A tyrosine, its aromatic ring tipped by a hydroxyl, stands out among the mostly aliphatic side chains of one helix in the PA2169 family four-helix-bundle protein from Dyella. That helix and its charged surroundings form the site for a 73-residue minibinder.

Target: MPVAQRHYDIRVLNRLISLTLDSAEQYSQAMGDARSAELTQVLRIRCRERLALSARLRDQVDAIGGDPKDDGSLVAPLQRAMSNLYYVLHEGDWAVVEEVDRREGLLKQKYCDVLQEGHLSPQPRETVLGAYETIQSAREELAKLKRIFRRGHR

Starting binder: SDERVRRAIRRLREVAARVRRRPTAMSREERERYGERAQELFERYARRVDEGDDLDEDAADELLEFLDEIERA

Computed backbone of the complex, before any changes:
Amino acid sequence: MPVAQRHYDIRVLNRLISLTLDSAEQYSQAMGDARSAELTQVLRIRCRERLALSARLRDQVDAIGGDPKDDGSLVAPLQRAMSNLYYVLHEGDWAVVEEVDRREGLLKQKYCDVLQEGHLSPQPRETVLGAYETIQSAREELAKLKRIFRRGHR
Amino acid sequence: SDERVRRAIRRLREVAARVRRRPTAMSREERERYGERAQELFERYARRVDEGDDLDEDAADELLEFLDEIERA
């Protein structure tokens, strides 16, 4: 099938690649502001994970004859600069964890929207679903970490 | 719009670096107030960006005015 279906699949996959690379960069940035070794290690693992997810999405674009995107969006550097100022003003690992969780919630929602409203071919859809499940699982673990770092609660 | 975004990024980085170099210029309470206001601004931006909106002139002005306020504190 059809050129139109393949073009749709490529466009959707490339959008998710861009967003997933933005997430990897966010985790990399957050590592620079984290003080706890435990938090730094979690952030490092998530960064590597997002790079791996983007690579799987890129492989799927290749498999269907598309040109895989290799960069994030222009707006993501602006959002990262805003997060950096927030970290500087709101010292502490609580701020890092909260901001990362907020951004990951937005990423998760984008994946969910694609899966619910898109008409992806079976193989692209399976790849996107696997990435979504990884993101969802990582957020559940982040929620546990968020409770550990909660300000004023011991 | 690309130029407005690049300018905003430069100013954000400059202000963050200034605050980091002079940790005693603002009280902890002032830093927390500015941090809360920054979070509100950034959440508004995140929603607009997610909706496909570009950085418009009013949003850029609001952000730059906020950054000027922090720098003067």

All structures and binding effects here come from computation rather than experiment. Each round mutates the parent, the best binder so far.

## Round 1: binder position 5

The p.Val5Ala variant is assessed first, and its predicted binding is weaker than the parent's. Val5, in the binder's first helix, grazes target Leu74 and Leu78. The variant cannot be placed reliably, but alanine may be too short to cover these leucines. The parent stays.

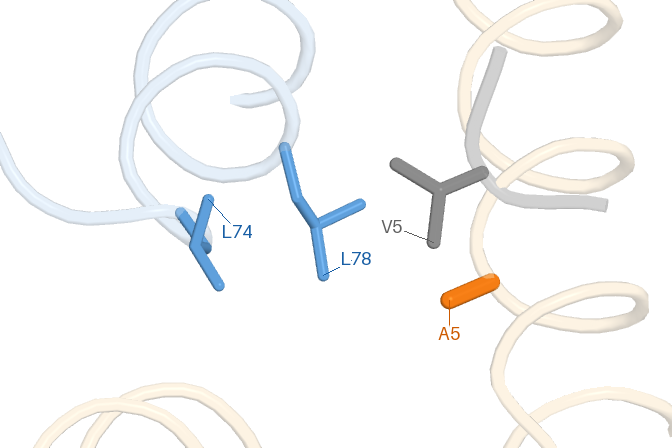
The p.Val5Ala mutation, with the old side chain gray, the new one orange, and target Leu74 and Leu78 blue. Each close-up shows one of several predicted models, with close polar atoms joined by dashes; the text counts only contacts that most of the models share.

## Round 2: binder positions 12 and 55

Modeled next is p.Leu12His with p.Leu55Phe, and the pair appears to impair binding severely. Binder Leu12 rests against target Ala81, Met82 and Leu85, and binder Leu55 against target Leu78. No dependable complex emerges. Either a polar ring on this greasy surface or the bulkier phenylalanine could be responsible, and both are dropped.

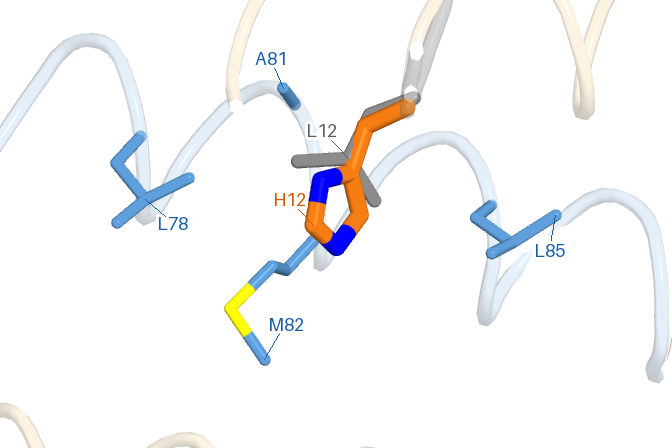
The p.Leu12His mutation beside target Leu78, Ala81, Met82 and Leu85.

## Round 3: binder positions 12 and 35

Introduce p.Leu12Asp and p.Gly35His, and the result is a steep decline in predicted binding. The new geometry is uncertain. Aspartate would bring charge into a hydrophobic contact, while histidine might crowd target Tyr86, Leu89 and His90, which the glycine only skims. Neither is kept.

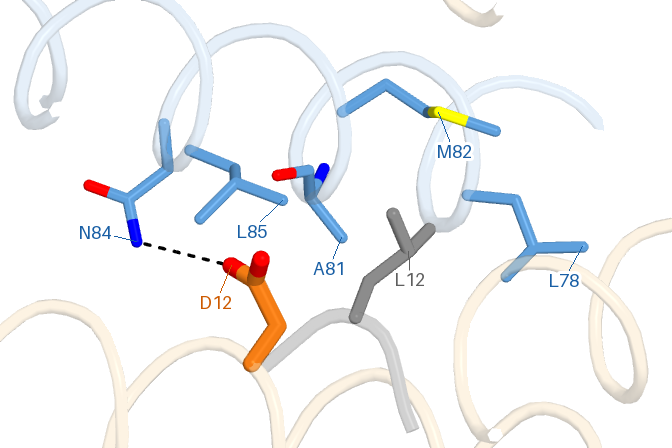
The p.Leu12Asp mutation near target Ala81, Met82 and Leu85.

## Round 4: binder position 31

Bearing p.Arg31Ala, the binder is predicted to bind far less strongly. Arg31, in its second helix, forms a salt bridge with target Glu91 and a hydrogen bond to the backbone of target Val88. A methyl group can make neither, which plausibly explains why no clear binding mode is found. Arginine stays.

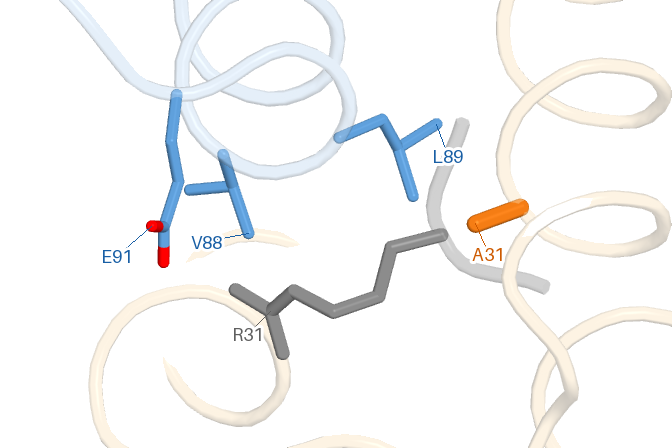
The p.Arg31Ala mutation with target Val88, Leu89 and Glu91.

## Round 5: binder position 31

With p.Arg31Asn, binding is expected to decrease sharply relative to the parent. Again the binder's placement is unresolved. Asparagine can donate hydrogen bonds but is short and neutral, so polarity alone seems no substitute for arginine's reach and charge. The parent is retained.

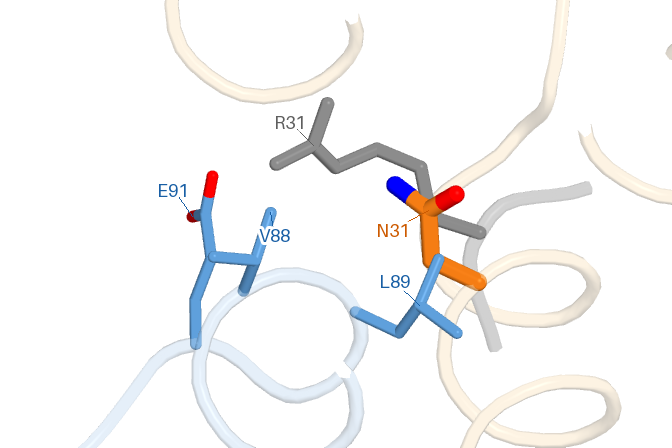
The p.Arg31Asn mutation with target Val88, Leu89 and Glu91.

## Round 6: binder positions 13, 32 and 47

The variant carrying p.Arg13Leu, p.Glu32Asp and p.Arg47Gln is predicted to associate with the target more readily than the parent. Binder Leu13 meets target Ala81, where arginine had no lasting contact. Binder Glu32 only brushed target Leu89 and His90; the shorter aspartate lies against that histidine, hydrogen-bonds to it and pairs with target Arg154. Position 47 remains unengaged.

Elsewhere, binder Glu36 gains a salt bridge to target Arg151, while binder Arg31 loses its hydrogen bond and binder Phe42 leaves target Tyr86. The gains presumably outweigh the losses, though no single mutation can be credited. All three enter the new parent.

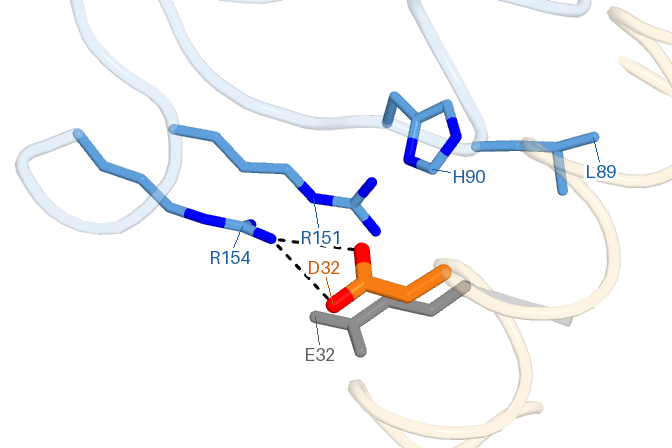
The p.Glu32Asp mutation among target Leu89, His90, Arg151 and Arg154.

## Round 7: binder position 45

The p.Tyr45Met variant is assessed here, and its predicted binding is stronger than the parent's. In this parent, binder Tyr45 has no stable partner, whereas methionine settles against target Met82. A flexible nonpolar chain may fit there more easily than a rigid ring. Although binder Arg20 loses its hydrogen bond to target Asn84, the variant becomes the parent.

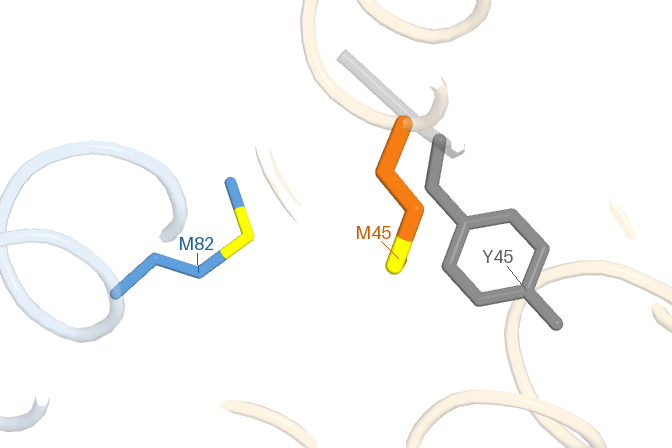
The p.Tyr45Met mutation beside target Met82.

## Round 8: binder positions 31 and 53

Modeled together, p.Arg31Tyr and p.Asp53Phe appear to impair binding greatly. The parent has salt bridges from Arg31 to target Glu91 and from Asp53 to target Arg15. Neutral aromatic rings can preserve neither, a likely cost, although the variant yields no trustworthy structure. Both are discarded.

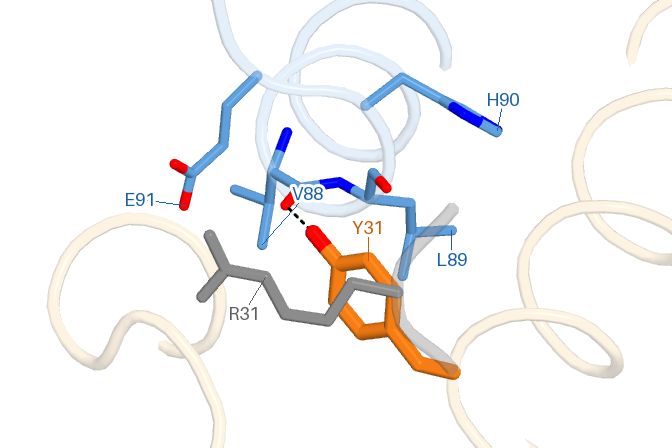
The p.Arg31Tyr mutation near target Val88, Leu89, His90 and Glu91.

## Round 9: binder positions 34 and 67

Introduce p.Tyr34Lys and p.Leu67Trp, and predicted binding falls steeply. Lysine scarcely reaches target Leu89, which tyrosine covered, while tryptophan firms up a glancing contact with target Leu85. The binder shifts and gains contacts elsewhere, but its Leu12 leaves target Ala81, Met82 and Leu85. That lost hydrophobic packing may dominate. The parent stands.

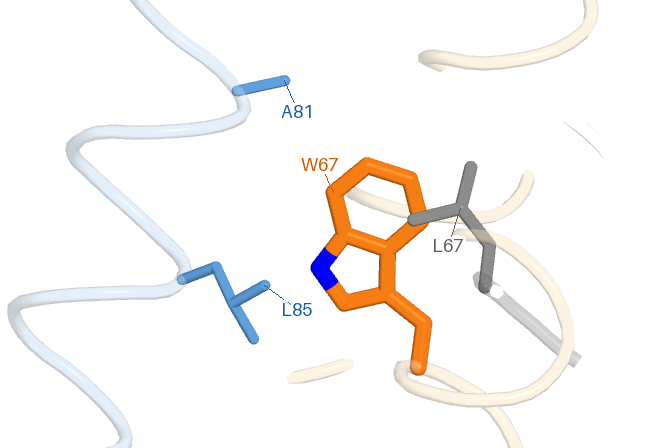
The p.Leu67Trp mutation near target Ala81 and Leu85, with the old binder laid onto the new pose.

## Round 10: binder position 35

Bearing p.Gly35Ala, the binder has about the same predicted binding strength. The added methyl group fits against target Tyr86, Leu89 and His90, and binder Glu43 pairs with target Arg102. However, binder Met45 parts from target Met82, perhaps cancelling the benefit. Alanine is not carried forward.

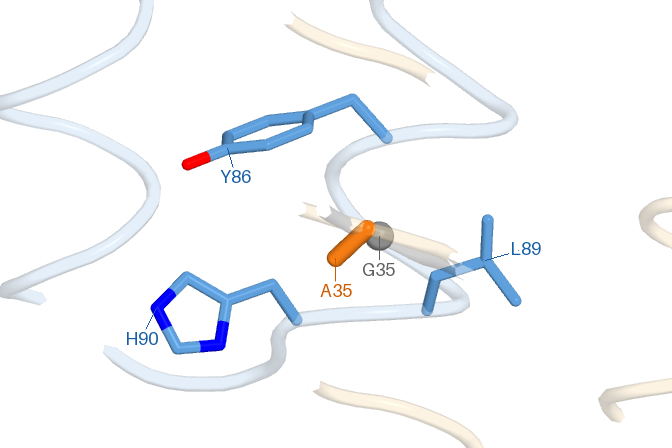
The p.Gly35Ala mutation with target Tyr86, Leu89 and His90.

## Round 11: binder positions 9, 12 and 38

With p.Ile9Leu, p.Leu12Phe and p.Ala38Asp, binding is expected to decrease greatly. The parent's Ile9 covers target Pro77 and Leu78, its Leu12 covers the adjoining patch, and its Ala38 grazes target Leu89. Without a credible model of the variant, altered shape and misplaced charge both remain possible causes. None is kept.

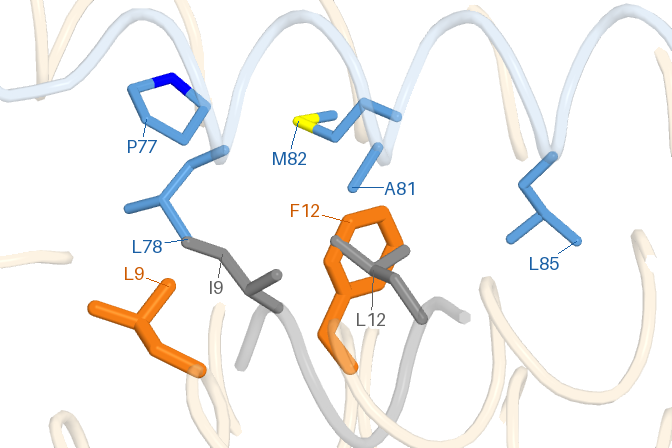
The p.Leu12Phe and p.Ile9Leu mutations along target Pro77, Leu78, Ala81, Met82 and Leu85.

## Round 12: binder positions 50 and 67

The variant with p.Asp50Gln and p.Leu67Met is predicted to associate far less readily. Binder Asp50 has a backbone hydrogen bond with target Arg15, and binder Leu67 lightly touches target Leu85. These contacts do not explain so large a loss, and the variant's arrangement is uncertain. The parent remains.

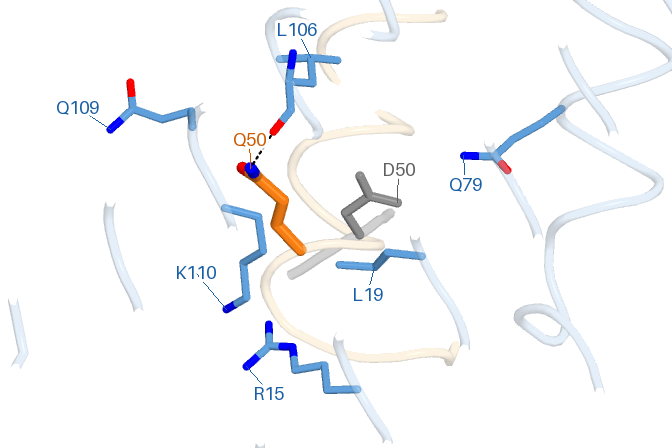
The p.Asp50Gln mutation near target Arg15, Leu19, Gln79 and Lys110.

## Round 13: binder position 5

The p.Val5Phe variant is assessed next, and its predicted binding is far weaker. The ring presses on target Leu78, but the binder moves. Despite other new contacts, its Met45, Asp53 and Leu55 lose target Met82, Arg15 and Leu78, respectively. Since alanine also fares worse, an intermediate size seems preferred. Valine stays.

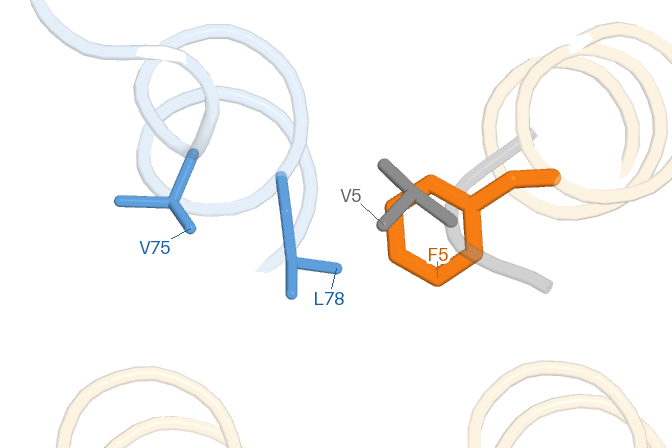
The p.Val5Phe mutation beside target Val75 and Leu78.

## Round 14: binder positions 35 and 50

Modeled here are p.Gly35Ser and p.Asp50Glu, which together appear to enhance binding. Where glycine made only slight contact, serine nestles against target Tyr86 and hydrogen-bonds to target His90. Glutamate trades the backbone bond with target Arg15 for contact with target Val75 and a salt bridge to target Lys110, perhaps helped by its extra length.

The binder repositions: its Val5 and Arg6 meet target Leu74, its Leu13 replaces its Ile9 at target Pro77, and its Leu12 leaves target Ala81 and Met82. The two contributions cannot be separated, and both mutations enter the new parent.

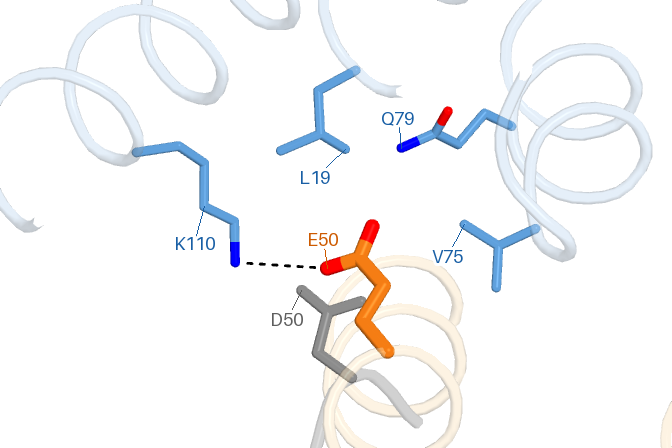
The p.Asp50Glu mutation near target Val75 and Lys110, with the old binder laid onto the new pose.

## Round 15: binder positions 23, 39 and 45

Introduce p.Pro23Leu, p.Gln39Met and p.Met45Ile, and predicted binding declines. As the binder shifts, leucine keeps proline's contact with target Leu89, and isoleucine reaches target Met82. Binder Met39 retains target Tyr86 but loses glutamine's contacts with target Met82 and Arg102 and its hydrogen bond to target Glu99, possibly the main cost. The parent is unchanged.

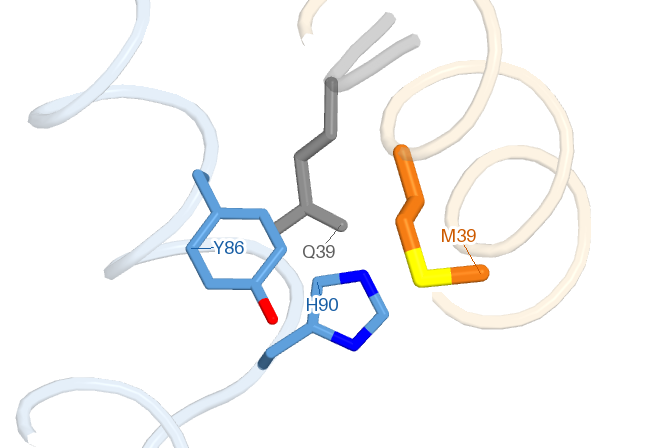
The p.Gln39Met mutation near target Tyr86 and His90, with the old binder laid onto the new pose.

## Round 16: binder position 39

Bearing p.Gln39Met alone, the binder is predicted to bind far less strongly. Methionine preserves the packing against target Met82, Tyr86 and Arg102 but cannot donate a hydrogen bond to target Glu99. This suggests that the amide matters, although binder Val5 and Glu43 also lose packing. Glutamine stays.

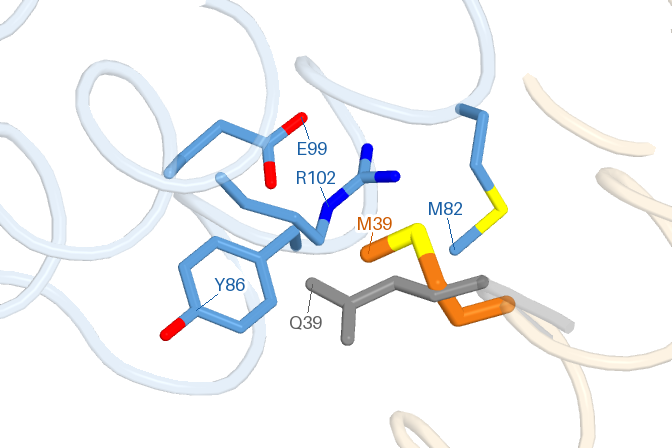
The p.Gln39Met mutation among target Met82, Tyr86, Glu99 and Arg102.

## What the target wants

The best design, from round 14, is predicted to bind far better than the start. It carries p.Arg13Leu, p.Glu32Asp, p.Gly35Ser, p.Tyr45Met, p.Arg47Gln and p.Asp50Glu.

Final binder: SDERVRRAIRRLLEVAARVRRRPTAMSREERDRYSERAQELFERMAQRVEEGDDLDEDAADELLEFLDEIERA

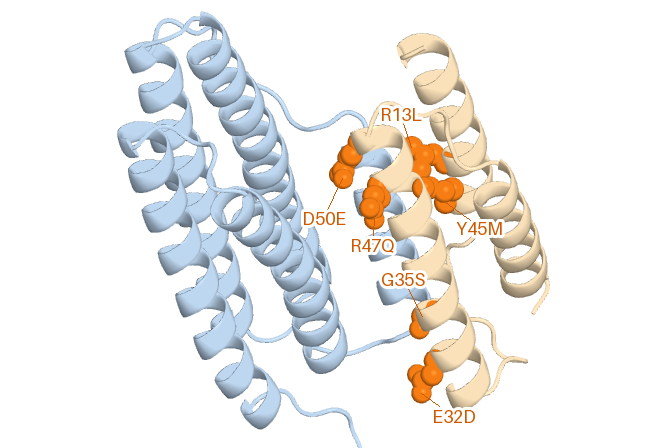
The final complex, with the target pale blue, the binder pale orange and side chains that differ from the start as orange spheres.

The predictions favor nonpolar cover along the target's hydrophobic ridge. In the confidently modeled final interface, binder Phe42 spans target Leu78, Ala81 and Met82. Binder Val5, Leu13, Ala46 and Val49 cover target Leu74, Val75 and Pro77, while binder Pro23, Leu67 and Ile70 cover target Leu85 and Leu89.

Around this ridge they favor matched polar groups. Single mutations support arginine at binder position 31, finally bonded to the backbone of target Leu89, and glutamine at 39, facing target Glu99. Combined mutations suggest a small hydrogen-bonding residue at 35 and acids at 32 and 50, opposite target Arg151 and Lys110.

The predictions also prefer methionine to tyrosine at binder position 45, and disfavor shrinking or greatly enlarging binder Val5, removing the charge at 31 or losing the amide at 39. Replacing binder Leu12 looks risky too, although it is never tested alone and has no steady contact in the final interface.